Researcher: The target is ribosomal protein S18-alanine N-acetyltransferase from Actinomycetes.

Target sequence: MIVDYTTLEREPLVTTLTSLEHDLFGRGAWTQTMIHQELNAPARTYLIDIDPSQPAQPGTLPVRGYAGYWYDGDDAELMTIGVARPHQHHGIATQLLTALTDRARAQGARRILLEVRVDNTPALALYQRHGFTTLGRRKHYYQPDNVDAYTMALDLKPHIAGFTLPDTSGTPDTSGTPGTTTTAAPAESTTHTQRNQA

Starting antibody Fv: VH: EVQLVQSGAEVKKPGESLKISCKGSGYTNTRVYFGWVRQMPGKGLEWMGIIKLKYLEARYSPSFQGQVTISADKSITTAYLQWSSLKASDTAMYYCARTDFDHFGILIYWGQGTLVTVSS VL: DIVMTQTPLSSPVTLGQPASISCRSSQSIVATNGDTLLSWLQQRPGQPPRLLIYKVSNRASGVPDRFSGSGAGTDFTLKISRVEAEDVGVYYCMQGLGLRFTFGGGTKVEIK

Computed backbone of the complex, before any changes:
Amino acid sequence: MIVDYTTLEREPLVTTLTSLEHDLFGRGAWTQTMIHQELNAPARTYLIDIDPSQPAQPGTLPVRGYAGYWYDGDDAELMTIGVARPHQHHGIATQLLTALTDRARAQGARRILLEVRVDNTPALALYQRHGFTTLGRRKHYYQPDNVDAYTMALDLKPHIAGFTLPDTSGTPDTSGTPGTTTTAAPAESTTHTQRNQA
Amino acid sequence: EVQLVQSGAEVKKPGESLKISCKGSGYTNTRVYFGWVRQMPGKGLEWMGIIKLKYLEARYSPSFQGQVTISADKSITTAYLQWSSLKASDTAMYYCARTDFDHFGILIYWGQGTLVTVSS
Amino acid sequence: DIVMTQTPLSSPVTLGQPASISCRSSQSIVATNGDTLLSWLQQRPGQPPRLLIYKVSNRASGVPDRFSGSGAGTDFTLKISRVEAEDVGVYYCMQGLGLRFTFGGGTKVEIK
């Protein structure tokens, strides 16, 4: 069951997300302090998938997955998406991404933007199935692993107000041209924004 | 403390090219948005466009689309405003301004301005 | 684009007396999160613009409490409770919905 983060007890949520971040992202994980900062900051939307079949335990929440974006008043930027390892491959990432897309569209976002590791084949497949296209490649974006990122976008609404666009608006762009290398099993994979250590 | 420091005043002739700069000081966050604002002599403020530093993507007001180029170098946290061929009507004060990661839709910090004079 | 209309164009004021500036938007400037993206800028003679008020009524850092903003719907007001000599300049309202900024025409405040 996907719920808005503001409906959940903050301390158990932060504790649970800290543990999940560490398990899913290792050295790139957000610290507990960063998670506190993110959930207290304005202009964020975080959706949490709670397992209704699991009893609540003191100090934690039965989280199956989580995802969130930052909205700058124009674009939504996907900050993170993660699915707990026991719950991967059950469509939870797809459900979270669909719910986030609906929220961003309702909020008036022009598009959703993200970075993803070029070697994260399951995440790339998830985003491509959802209609994301590649905008570019950022060399050495992810540190310390020194891994490139693709920047991807999903257009949510027309940019130009008007009736009928002229037919001269150009042939479709080749922005999907970088090769999708492999079709993997439905990705429960994660994306994670690189954050600088303060 | 955030500061926006713009390049010095310019005196140019019609048809010449020009690139002016705005340097943000004191941070490494790539979620910095630089805007450019024109103020013609004795007139009000006009929005020209914005660049999102993380993506190096510029968005222009309709009045300035195709008239100027907004660019940036994120390694030195610097935005640029550029003309390929100046006109006398480009004579104005040009301000850079910045919105913030947590304060979208608000121009919080302003540069000191760059006066551009284009005359025969 | 959203048109911002300011009145008056000029506001000569006796030192120590109040000043009031109106701004009207041609349409709603409320973001979907409920924030009204209306700001007020001050431009003193020979100086760049400076943020005074954001989100209708919030004073920016370092702005004296004699400046206040209010408004509802599409109608907004900046008030200076007691005008001081340093308050001379041009005041602009500004909206930032969708990062497509537009400015009011400005109101010149001067001491008579």

Modeller: Every structure and binding outcome here is a prediction drawn from a modelled interface, not a measurement.

Researcher: Numbering sequentially along each chain, the first mutant is heavy-chain p.Gly105Gln in CDR-H3, where the glycine has no steady contact with the target. What does a side chain do there?

Modeller: The calculation rates it about level with the start. Glutamine rests against target Asp72 and Gly73, but nearby contacts reshuffle: heavy-chain Phe101 stops packing against target Trp70, and heavy-chain Phe104 trades target Ala43 for Trp70. The gains and losses may cancel. The start remains the parent sequence.

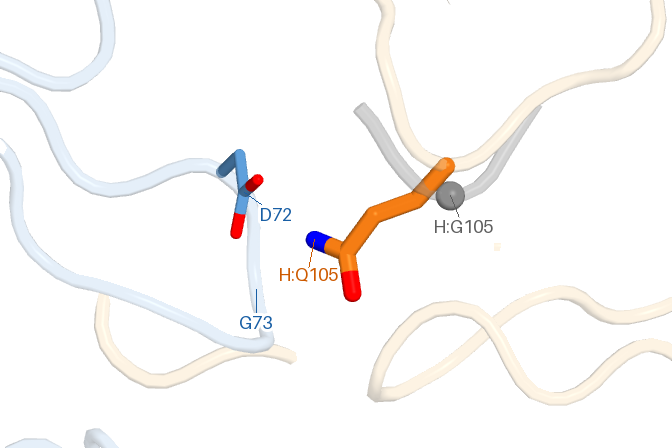
Heavy-chain p.Gly105Gln, with the old residue in gray, the new one in orange, and target Asp72 and Gly73 in blue. Throughout, dashed lines are the polar contacts of just the one model drawn; only those that persist from model to model count as bonds in the text.

Researcher: In CDR-H2, heavy-chain Arg59 forms a salt bridge with target Asp74 while lying against the similarly charged target Arg110. What about p.Arg59Lys?

Modeller: It is neither favored nor disfavored, so arginine stays. Lysine touches Asp74 and keeps the salt bridge, but still sits near Arg110, probably preserving the same mix of attraction and repulsion.

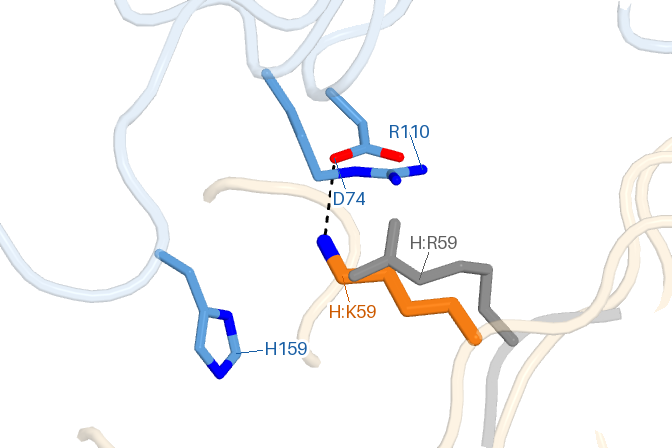
Heavy-chain p.Arg59Lys with target Asp74, Arg110 and His159.

Researcher: Heavy-chain Tyr33, in CDR-H1, leans on target Trp70 and Asp72 and hydrogen-bonds to the latter. How does p.Tyr33His fare?

Modeller: This mutant is strongly favored by the calculation and becomes the parent sequence. Histidine gives up Trp70 but keeps both the packing and the hydrogen bond with Asp72. Elsewhere, heavy-chain Lys54 settles against target Glu115, and heavy-chain Phe104 against target Tyr71. The smaller ring may let the surrounding loops seat better while still offering the aspartate a polar partner.

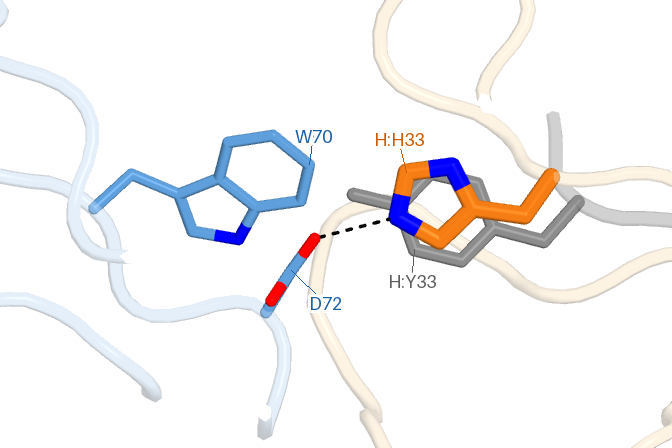
Heavy-chain p.Tyr33His with target Trp70 and Asp72.

Researcher: In this parent sequence, heavy-chain Arg59 still pairs with target Asp74 near target Arg110. What if p.Arg59Gln removes its charge?

Modeller: The calculation is largely indifferent, and the swap is not kept. Glutamine hydrogen-bonds to Asp74, so relief from Arg110 plausibly offsets the lost salt bridge. Arginine, lysine and glutamine all engage that aspartate, suggesting that a hydrogen-bond donor is enough.

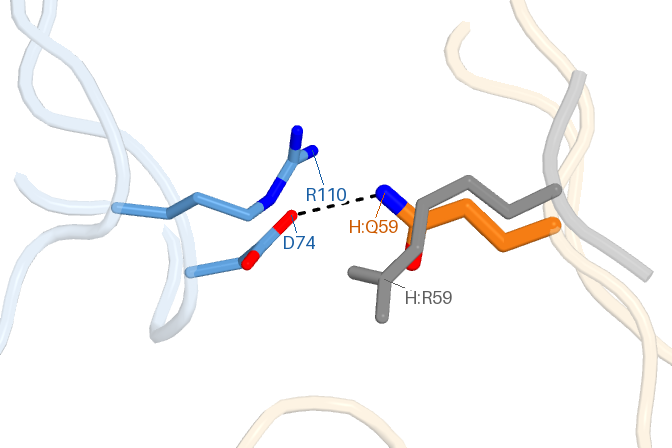
Heavy-chain p.Arg59Gln with target Asp74 and Arg110.

Researcher: Light-chain Leu99, in CDR-L3, lies against target Asp72 and Asp74. What comes of p.Leu99Ser?

Modeller: Serine is disfavored by the calculation. It hydrogen-bonds to the Asp72 backbone but loses leucine's packing. Heavy-chain Arg31 gains a hydrogen bond to target Thr193, while heavy-chain Lys54 eases away from target Glu115. Leucine's bulk seems to be worth more than the new polar contacts, even beside acidic residues.

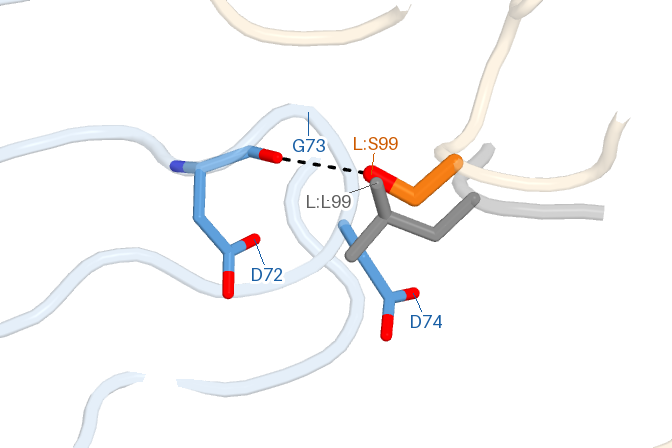
Light-chain p.Leu99Ser with target Asp72, Gly73 and Asp74.

Researcher: Heavy-chain p.Arg31Asn changes a CDR-H1 arginine that runs along target Trp70, Glu77 and Met79 and forms a salt bridge with Glu77. How does it compare?

Modeller: The calculation disfavors it relative to the parent sequence. Asparagine touches only Trp70. Being short and neutral, it apparently can neither reach Met79 nor replace the charge pairing with Glu77.

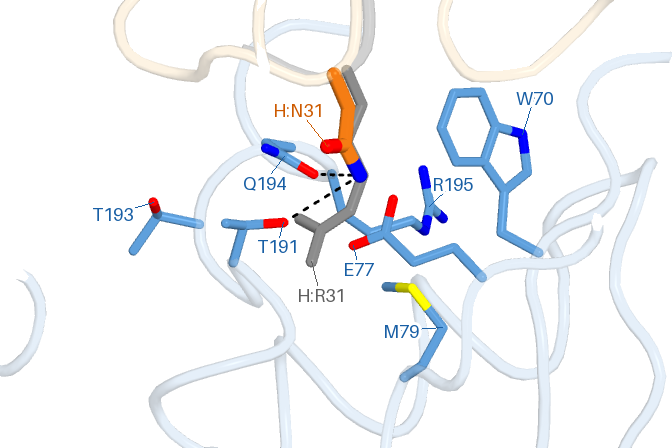
Heavy-chain p.Arg31Asn with target residues including Trp70, Glu77, Met79 and Thr193.

Researcher: And heavy-chain p.Leu56Glu? That CDR-H2 leucine makes no lasting contact with the target.

Modeller: The prediction hardly moves, and leucine stays. Glutamate finds no steady partner either, which may be why the added charge is tolerated. Heavy-chain Lys54 loses its packing against target Glu115 here too, so that contact alone seems not to decide an outcome.

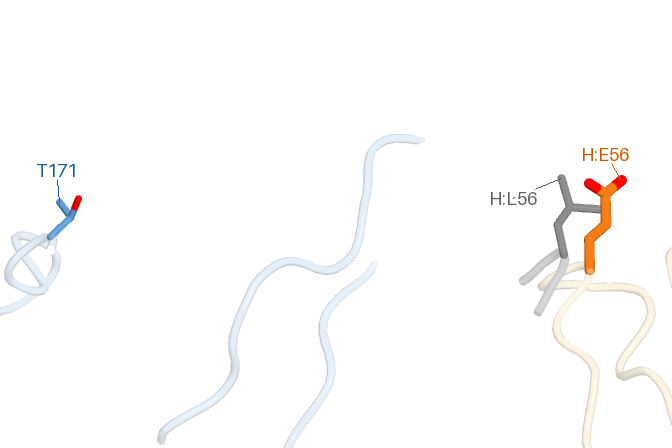
Heavy-chain p.Leu56Glu with target Thr171.

Researcher: Heavy-chain Lys52, in CDR-H2, forms salt bridges with target Asp72, Asp74 and Asp75, presses against Asp74 and lies near target Arg111. What does p.Lys52Arg do?

Modeller: It is strongly disfavored by the calculation. Arginine keeps those salt bridges and remains near Arg111, but its packing moves to Asp75 and the antibody shifts on the target. Heavy-chain Tyr55 comes to rest on target Glu77, while heavy-chain Phe101 loses target Arg195. The contacts alone don't explain so large a drop; perhaps the broad guanidinium group fits poorly where lysine's compact amine sits.

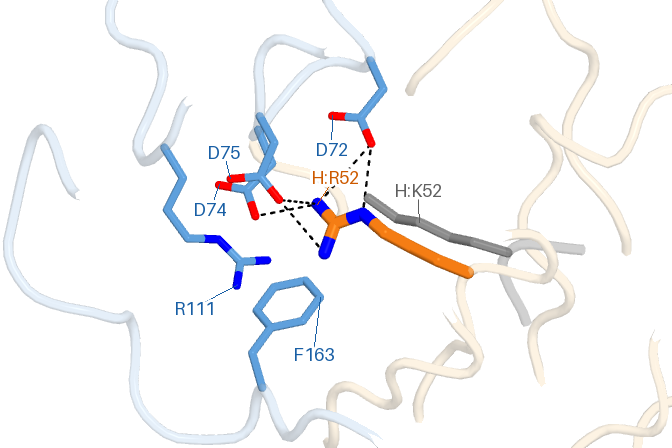
Heavy-chain p.Lys52Arg with target Asp72, Asp74, Asp75, Arg111 and Phe163.

Researcher: Back at light-chain Leu99, which covers target Asp72 and Asp74, how does p.Leu99Asp do?

Modeller: The calculation favors the parent sequence over this mutant. Aspartate touches target Gly73, and their backbones share a hydrogen bond, but leucine's contacts disappear. A negative charge may be unwelcome by this acidic loop, although neutral serine also falls short, so lost nonpolar bulk is the likelier common cause.

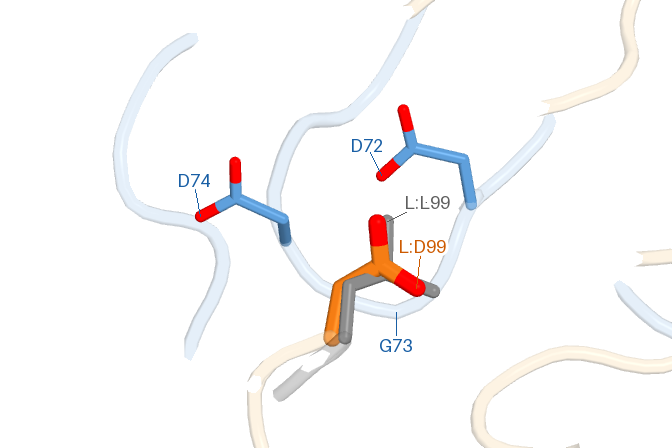
Light-chain p.Leu99Asp with target Asp72, Gly73 and Asp74.

Researcher: Heavy-chain Arg98, at the base of CDR-H3, has no consistent target contact. What happens with p.Arg98Tyr?

Modeller: That swap is disfavored. Tyrosine doesn't engage the target either, yet the binding pose changes: heavy-chain Arg59 presses against target Asp74 and Arg110, and heavy-chain Lys54 no longer packs against target Glu115. No direct contact explains the result, but the arginine may help support the shape of CDR-H3.

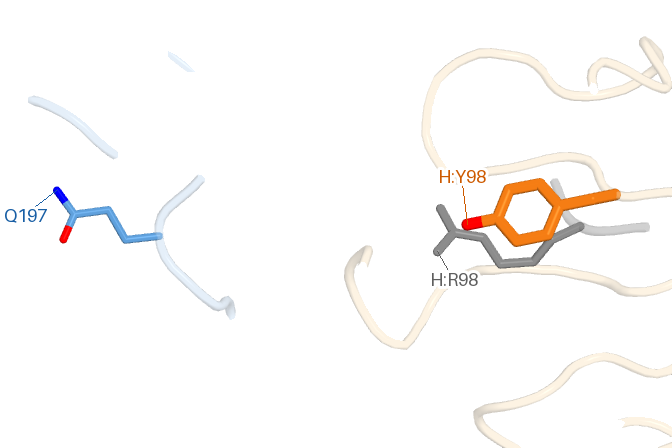
Heavy-chain p.Arg98Tyr with target Gln197.

Researcher: Heavy-chain p.Lys52Val puts a short, nonpolar side chain in place of the lysine that pairs with target Asp72, Asp74 and Asp75. What is predicted?

Modeller: The calculation disfavors it by a wide margin. Valine makes no steady target contact, the antibody repositions, and heavy-chain Tyr55 loses its hydrogen bond to target Glu77. Taken with the arginine mutant, this suggests that the aspartate cluster needs both lysine's charge and its shape.

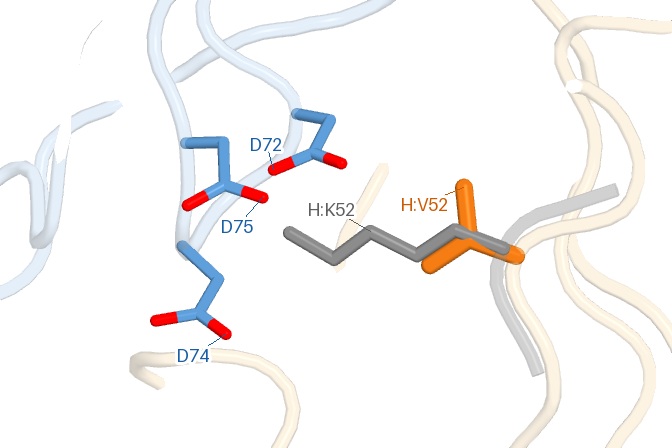
Heavy-chain p.Lys52Val with target Asp72, Asp74 and Asp75.

Researcher: In CDR-H3, heavy-chain Phe104 spreads over target Ala43, Tyr71, Asp72 and Gly73. How about p.Phe104Pro?

Modeller: Proline is favored by the calculation and joins heavy-chain His33 in the parent sequence. It keeps Ala43 and Asp72, leaves Tyr71 and Gly73, and meets target Trp70. Heavy-chain Lys52 also no longer sits close to the positive target Arg111. Proline restricts the backbone, so it may steady the loop while fitting its small ring against the tryptophan.

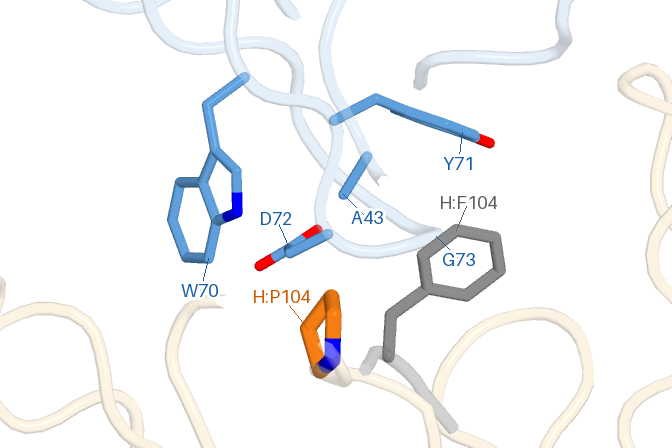
Heavy-chain p.Phe104Pro with target Ala43, Trp70, Tyr71, Asp72 and Gly73.

Researcher: Light-chain Thr32, in CDR-L1, touches target Gln107 and hydrogen-bonds to its backbone. Where does p.Thr32Asn land?

Modeller: It comes out about even with the parent sequence and is not carried forward. Asparagine keeps those contacts and adds a hydrogen bond to the backbone of target Ala106. That bond may merely replace one with water.

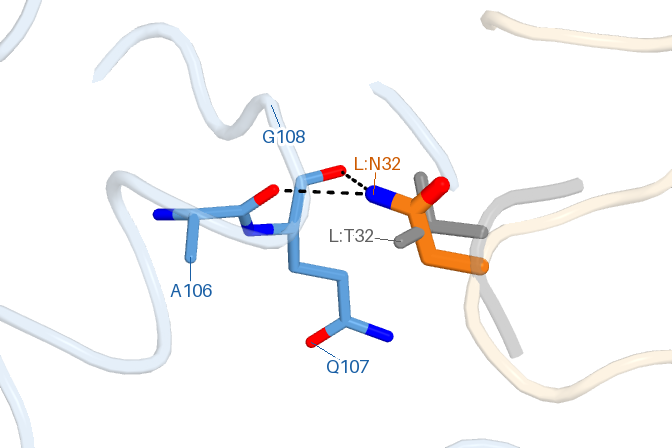
Light-chain p.Thr32Asn with target Ala106, Gln107 and Gly108.

Researcher: Heavy-chain Asn29, in CDR-H1, rests on target Asn196. What does p.Asn29Ser change?

Modeller: The calculation has no real preference, so asparagine stays. Serine loses Asn196 and only grazes target Gln197, while heavy-chain Lys52 is again near target Arg111. This contact with the target's tail probably contributes little.

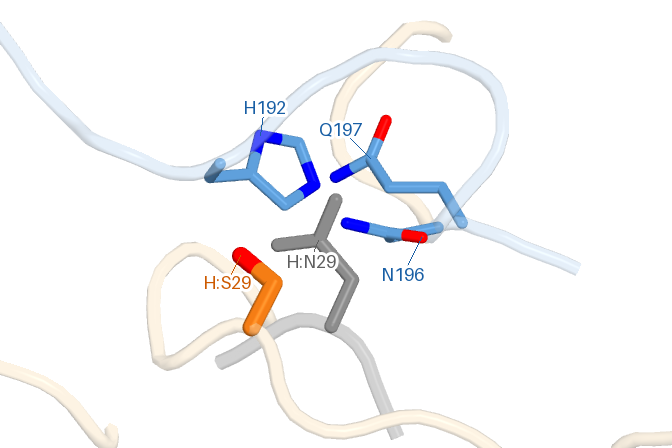
Heavy-chain p.Asn29Ser with target His192, Asn196 and Gln197.

Researcher: Which design ranks highest overall?

Modeller: The one carrying heavy-chain p.Tyr33His + p.Phe104Pro. It is strongly favored over the start, and its interface is confidently predicted.

Its sequence is: VH: EVQLVQSGAEVKKPGESLKISCKGSGYTNTRVHFGWVRQMPGKGLEWMGIIKLKYLEARYSPSFQGQVTISADKSITTAYLQWSSLKASDTAMYYCARTDFDHPGILIYWGQGTLVTVSS VL: DIVMTQTPLSSPVTLGQPASISCRSSQSIVATNGDTLLSWLQQRPGQPPRLLIYKVSNRASGVPDRFSGSGAGTDFTLKISRVEAEDVGVYYCMQGLGLRFTFGGGTKVEIK

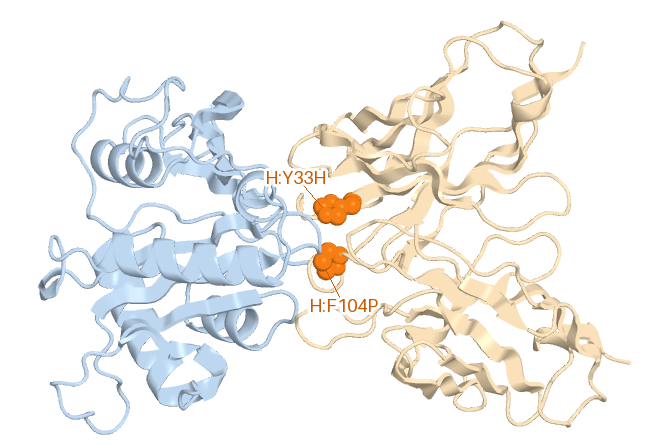
The whole final complex, with the target pale blue, the antibody pale orange, and the side chains from heavy-chain p.Tyr33His + p.Phe104Pro as orange spheres.

Researcher: What does this target want from a binder?

Modeller: The predictions favor a close fit around the target stretch from Trp70 to Asp75. That means lysine at heavy-chain 52 for the aspartate cluster, histidine over tyrosine at heavy-chain 33 for Asp72, proline over phenylalanine at heavy-chain 104 beside Trp70, and leucine's bulk at light-chain 99. They also favor a long, positive arginine at heavy-chain 31, reaching target Glu77 and Met79.

Other modelled contacts surround this core, though no swap tests them. Heavy-chain Lys54 pairs with target Glu77 and Glu115, heavy-chain Glu57 with target Arg110 and Arg111, and heavy-chain Asp102 with target Arg44, while heavy-chain Tyr55 and Phe101 supply aromatic packing.

Heavy-chain 29, 56, 59 and 105 and light-chain 32 tolerate the swaps tried, without clear gain. The predictions argue against arginine or valine at heavy-chain 52, small polar residues at light-chain 99, asparagine at heavy-chain 31, and tyrosine at heavy-chain 98, even though that position makes no steady contact with the target.